# Side-chain replacements in a minibinder against a DUF6931 family protein

The target was a DUF6931 family protein from Providencia rettgeri, possibly a single domain of it.

Target sequence: MKQNESSTQQLLELDQWEKTLQQWFYSLSPQVLGPQLAILLQKITPIANHQLLNDISSAYHEKNDSLRWSIFEKAQLIGFGTPTGSLALALFWSYGSMSPLGFEPVYPDPKLSSQMLYCVVLMVVTQLADSPINGLTQFLSLYTTIKGT

Starting binder sequence: MRISWKTVFLKVLAKAAAEIVKEGSEENYKWFLDVLGLSEEDFEKFLEYTDIYLENDDDMDPKLFQA

Every structure and outcome described here came from a computational prediction, and none was measured in a laboratory.

## The two main helices and their connecting loop

The first candidate combined E23L and S25A. Binder E23, in helix 1, lay against target V106, while S25 in the following loop had no stable partner. The pair was far inferior by the score, and the starting design remained the incumbent. Leucine kept the V106 contact and alanine found none, but binder V35 lost a backbone hydrogen bond to target Q76. These changes hardly explained so large a loss.

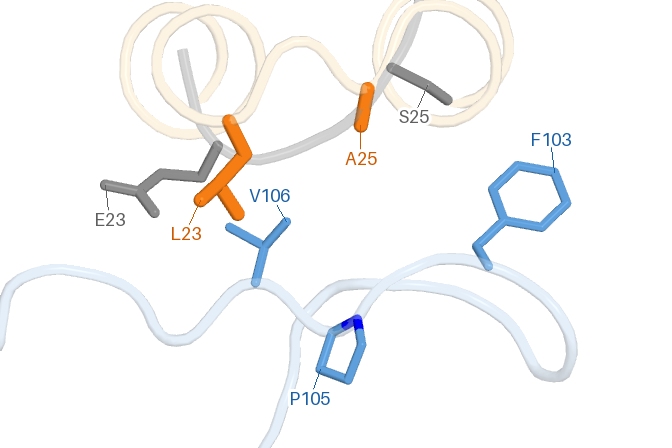
E23L and S25A beside target F103, P105 and V106, with old side chains in gray, new ones in orange and target residues in blue. Only one of the repeated predictions is pictured each time, with dashes for its possible hydrogen bonds; the text counts only contacts that most of the models share.

W31P and L36A both fell in helix 2, where the tryptophan rested against target W69, F72 and P100 and the leucine against target F80. Together they were predicted to weaken binding. Proline only grazed target Q76, and alanine had no lasting contact. Lost hydrophobic surface was a likely cause, perhaps compounded by proline's tendency to disrupt helices.

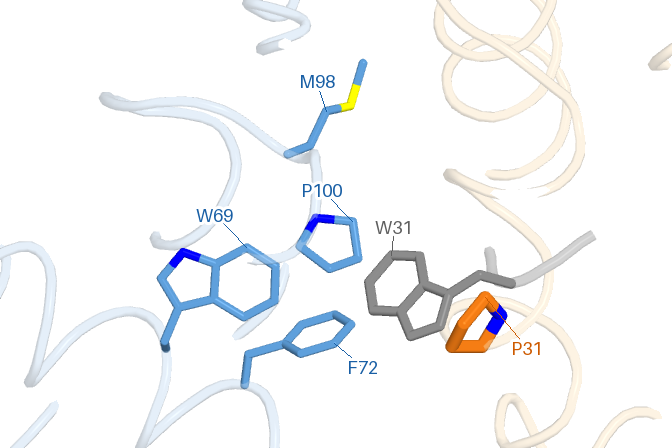
W31P with target W69, F72, M98 and P100.

I20D and E27Y replaced a helix 1 isoleucine touching target M98 and a helix 2 glutamate touching target F103. The calculation strongly disfavored this candidate, which could not be placed reliably on the target. Burying aspartate against methionine could have been costly, although the tyrosine may also have contributed.

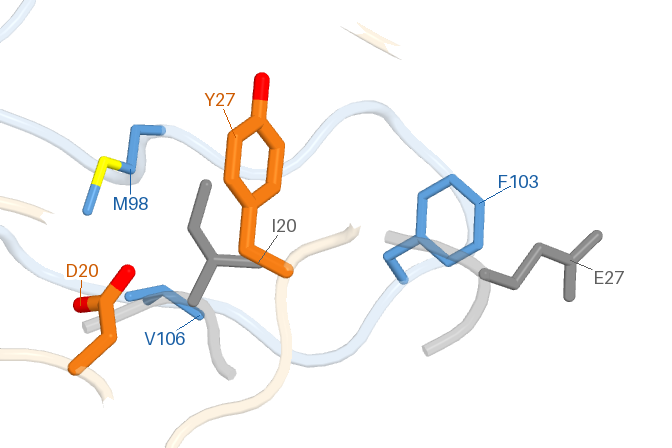
I20D and E27Y laid onto the earlier design's pose, with target M98, F103 and V106.

F9L was paired with A67M. Binder F9 projected from helix 1 into a pocket of target F80, G81, L89, M116 and C119, whereas terminal A67 only brushed target Q23. A predicted loss followed. Leucine retained just M116, and methionine grazed target D109, suggesting that the smaller side chain at position 9 underfilled the pocket.

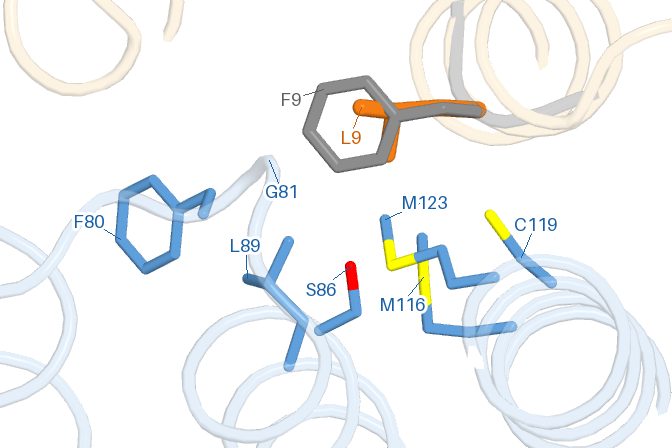
F9L among target F80, G81, S86, L89, M116, C119 and M123.

## The amino terminus and the helical contacts

M1V and R2F altered the start of the chain, where methionine touched target T126 and P132 and arginine had no regular partner. The score was essentially unchanged, so the incumbent stood. Valine skimmed target D15 and E18, while phenylalanine settled against target W17, E18 and P132. One hydrophobic contact may simply have compensated for another.

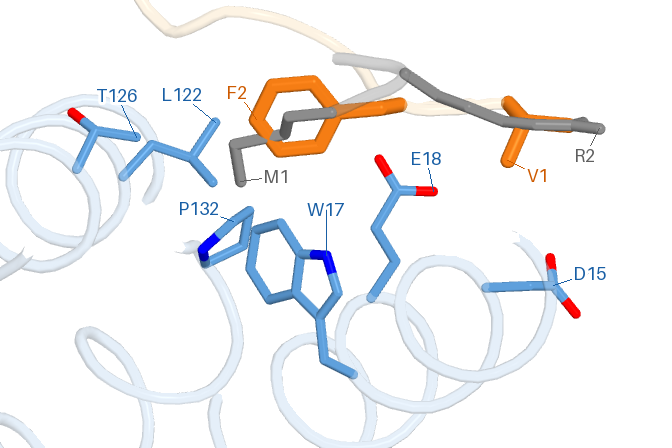
M1V and R2F near target D15, W17, E18, L122, T126 and P132.

M1L and E27I again replaced the methionine at target T126 and P132 and the glutamate at target F103. This combination was inferior by the score. Isoleucine preserved the F103 contact, but leucine only brushed target E18. Unlike the preceding candidate, this one added nothing to cover P132, which may have accounted for part of the loss.

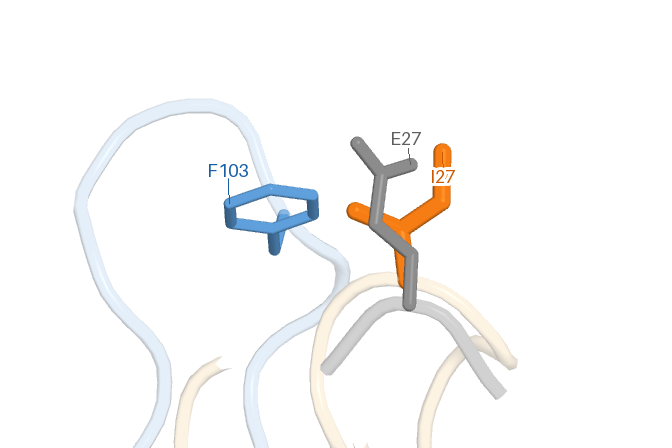
E27I beside target F103.

E27K came with V35L in helix 2. Binder E27 adjoined target F103, and V35 met target F72, Q76 and F80, with a backbone hydrogen bond to Q76. The calculation disfavored the pair. Both new side chains kept their neighbors, but that hydrogen bond disappeared. The longer leucine may have shifted the helix, though its effect could not be separated from the lysine's.

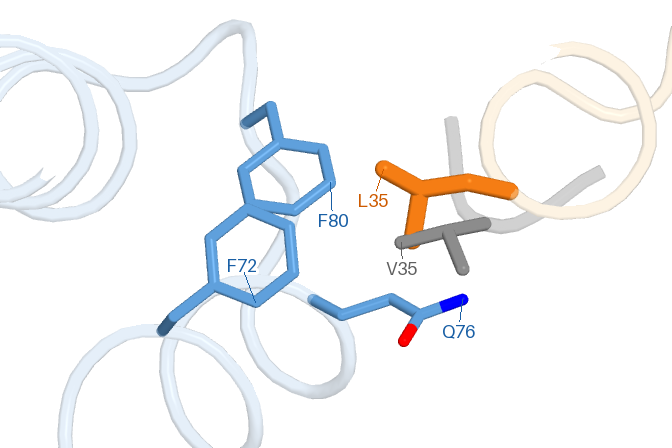
V35L with target F72, Q76 and F80.

K15A removed a helix 1 lysine lightly touching target L112 and Q115, and E27R reversed the charge beside target F103. Predicted binding stayed about level, and neither was retained. Arginine kept F103 and added a salt bridge to target E104 and a hydrogen bond to the backbone of target G102; alanine still grazed L112. These polar bonds may have been too exposed to help, or been offset by losing the lysine.

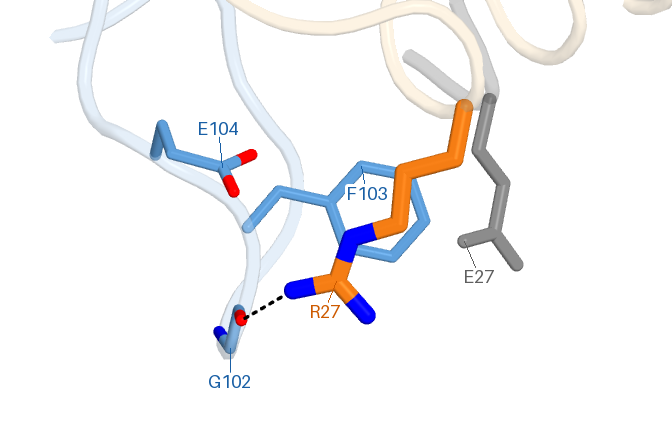
E27R with target G102, F103 and E104.

A16E and V35E introduced acids where helix 1 alanine met target W93 and L112 and helix 2 valine met target F72, Q76 and F80. They were predicted to diminish binding severely. No dependable bound arrangement emerged. Both sites were largely hydrophobic, so the cost of stripping water from a carboxylate plausibly applied to either.

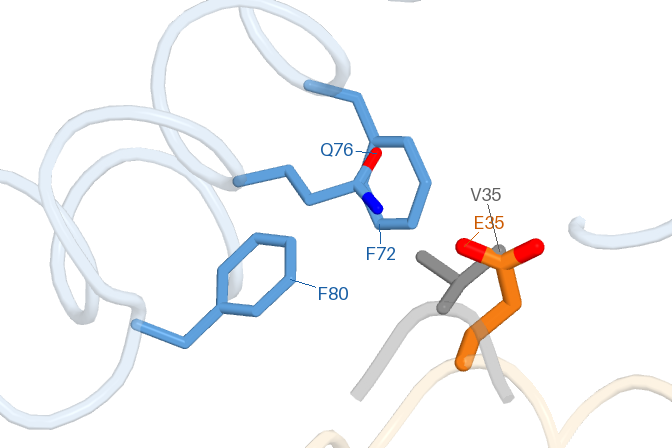
V35E laid onto the earlier design's pose, with target F72, Q76 and F80.

## The target's long loop and the binder's periphery

E19R was combined with G24V. Binder E19 in helix 1 touched target M98, P108, D109 and L112, bonding to the D109 backbone while sitting near its negative charge; loop residue G24 grazed target V106. The outcome was a large predicted loss. Arginine kept M98 and hydrogen-bonded to the backbone of target Y107, but formed no salt bridge with D109. Valine contacted V106, yet may have strained a turn that relied on glycine's flexibility.

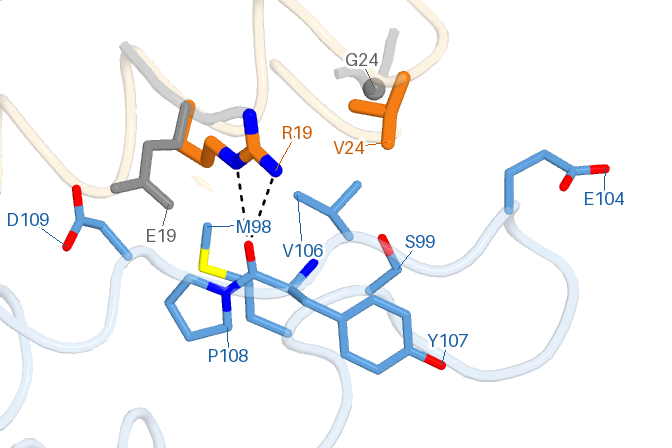
E19R and G24V with target M98, S99, E104, V106, Y107, P108 and D109.

E27Y returned alongside A67L, replacing the glutamate at target F103 and the terminal alanine near target Q23. This candidate was markedly inferior by the score. Tyrosine still met F103, leucine had no persistent partner, and binder F9 lost target L89. The contacts offered little explanation, although both candidates carrying Y27 had now fared very poorly.

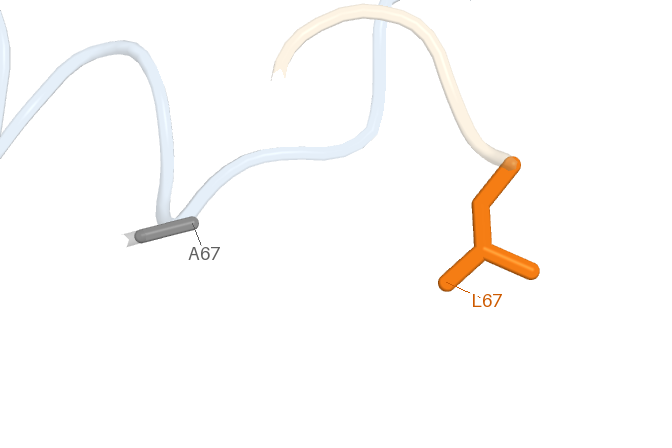
A67L, with the old binder laid onto the new pose and no target residue close enough to be drawn.

R2L and I3L changed the beginning of helix 1, where arginine lacked a consistent contact and isoleucine leaned on target E18. The calculation showed no preference, leaving the incumbent in place. Both leucines hydrogen-bonded to E18 through their backbones, and L2 also rested against it. Such peripheral bonds probably offered little over bonds to water.

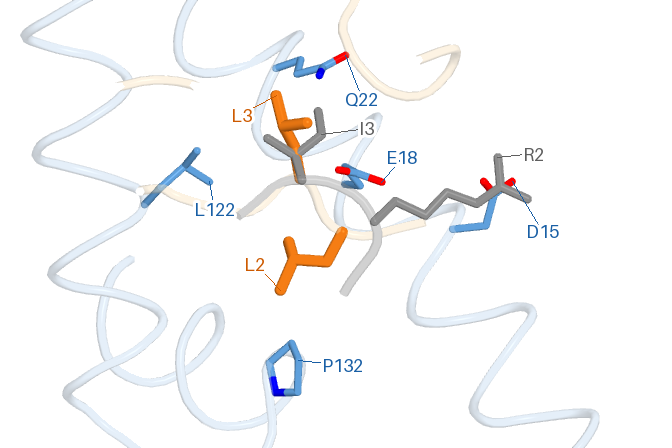
R2L and I3L near target D15, E18, Q22, L122 and P132.

E19K and N28H replaced the glutamate beside target M98, P108, D109 and L112, and a helix 2 asparagine that hydrogen-bonded to target S99 and touched F103. The pair was predicted to strengthen binding and became the incumbent. Lysine kept M98 and formed a salt bridge with D109. Histidine bonded to the M98 backbone and lay against target S99, P100, F103 and V106. Relief of charge repulsion and fuller coverage of the loop were both plausible causes, but neither was isolated. The earlier E19R candidate cautioned that a positive charge alone did not guarantee a gain.

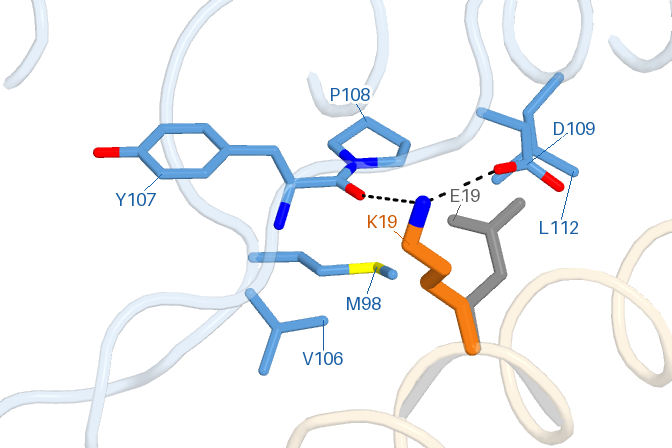
E19K with target M98, V106, Y107, P108, D109 and L112.

## The aromatic contacts and the chain ends

M1L and W31S were made in this new incumbent, whose M1 touched target W17 and P132 and whose W31 met target W69, F72 and P100. A predicted loss resulted. Leucine retained only P132, while serine made faint contact with target P100 and F103. As with proline, removing the indole ring probably left the aromatic patch uncovered, though M1L may have shared responsibility.

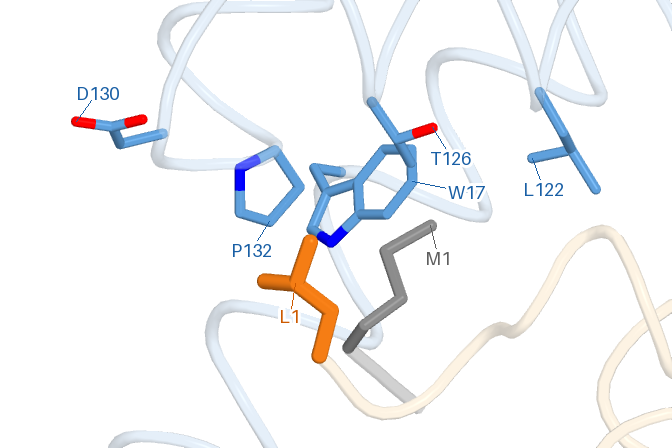
M1L near target W17, L122, T126, D130 and P132.

M1E and Q66R placed charges at both ends, where methionine contacted target W17 and P132 and glutamine brushed target K111. The score scarcely moved, and the incumbent was kept. Glutamate grazed P132 and arginine had no stable partner. Elsewhere, binder D59 gained a salt bridge to K111 and binder M60 reached target Y26, possibly balancing the lost methionine contacts.

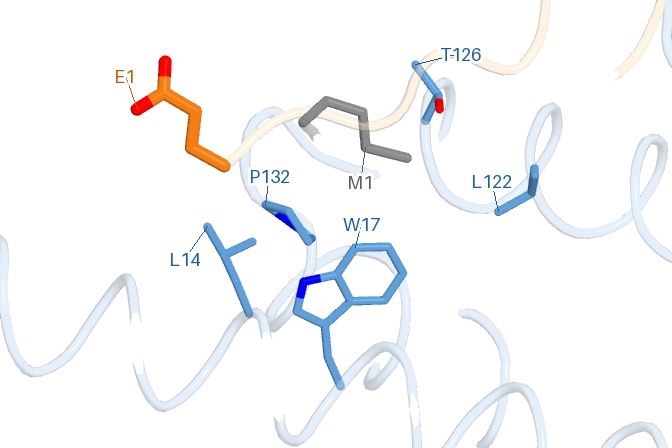
M1E near target L14, W17, L122, T126 and P132.

F9L was next joined by S25Y. The phenylalanine sat among target F80, G81, M116 and C119, and the loop serine lightly touched target F103. The calculation heavily disfavored this candidate and gave it no trustworthy placement. A second loss with L9 supported a need for the ring, but both replacements of S25 had also accompanied large losses.

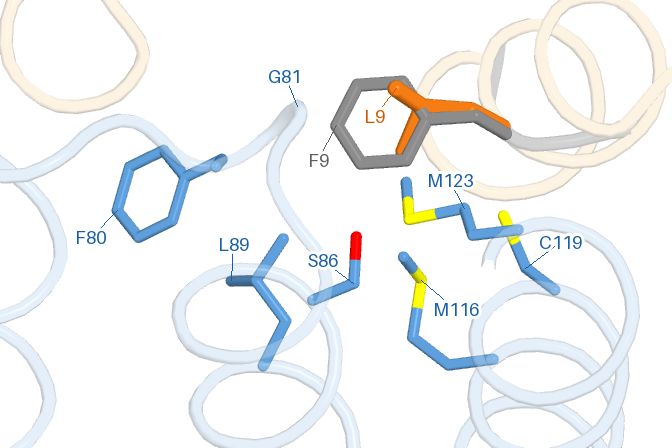
F9L among target F80, G81, S86, L89, M116, C119 and M123.

R2V and F65Y replaced an arginine grazing target E18 and a helix 4 phenylalanine resting on target Y26. They were predicted to boost binding, and both were carried forward. Valine made no lasting contact, whereas tyrosine kept Y26, hydrogen-bonded to it and also reached target Y118. Adding a hydroxyl while preserving the ring was the more evident explanation, although a contribution from V2 could not be excluded.

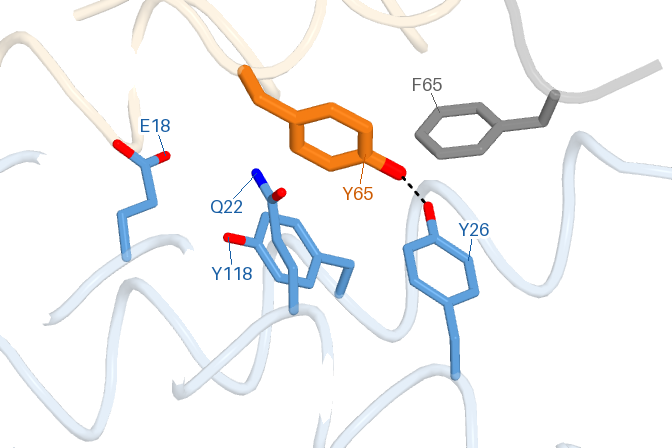
F65Y, with the old binder laid onto the new pose, near target E18, Q22, Y26 and Y118.

## The resulting interface

The best design overall carried R2V, E19K, N28H and F65Y. It was far superior to the starting design by the score, and its interface was modelled with confidence.

Final binder sequence: MVISWKTVFLKVLAKAAAKIVKEGSEEHYKWFLDVLGLSEEDFEKFLEYTDIYLENDDDMDPKLYQA

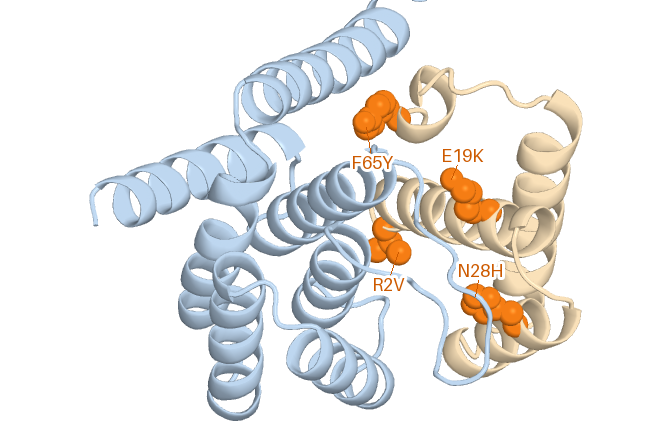
The whole final complex, with the target in pale blue, the binder in pale orange and side chains differing from the start as orange spheres.

The predictions favored a hydrophobic core built on two binder helices. In helix 1, F9 filled the pocket at target F80, G81, M116 and C119, flanked by binder W5, V8 and V12, which were never varied. Small A16 faced target W93 and L112, and I20 met target M98. In helix 2, the large ring of W31 covered target W69, F72 and P100, while V35 and L36 supplied aliphatic contact with target F80.

Around this core, the predictions favored lysine at binder position 19 together with histidine at 28, along the target's loop from M98 to D109. In the final model K19 touched only M98 and the salt bridge to D109 came from binder K15, suggesting that positive charge in that neighborhood mattered more than one fixed pairing. Tyrosine at binder position 65, introduced with V2, offered both a ring and a hydrogen bond to target Y26.

The calculation disfavored candidates that shrank binder F9 or W31, put acids at positions 16, 20 or 35, replaced G24 or S25, or placed tyrosine at 27. Because all replacements came in pairs, these individual cautions remained inferences. Extra contacts at the binder's amino terminus or at position 27 brought no predicted gain; the favored designs kept the hydrophobic core intact and matched charge and hydrogen bonding along its edges.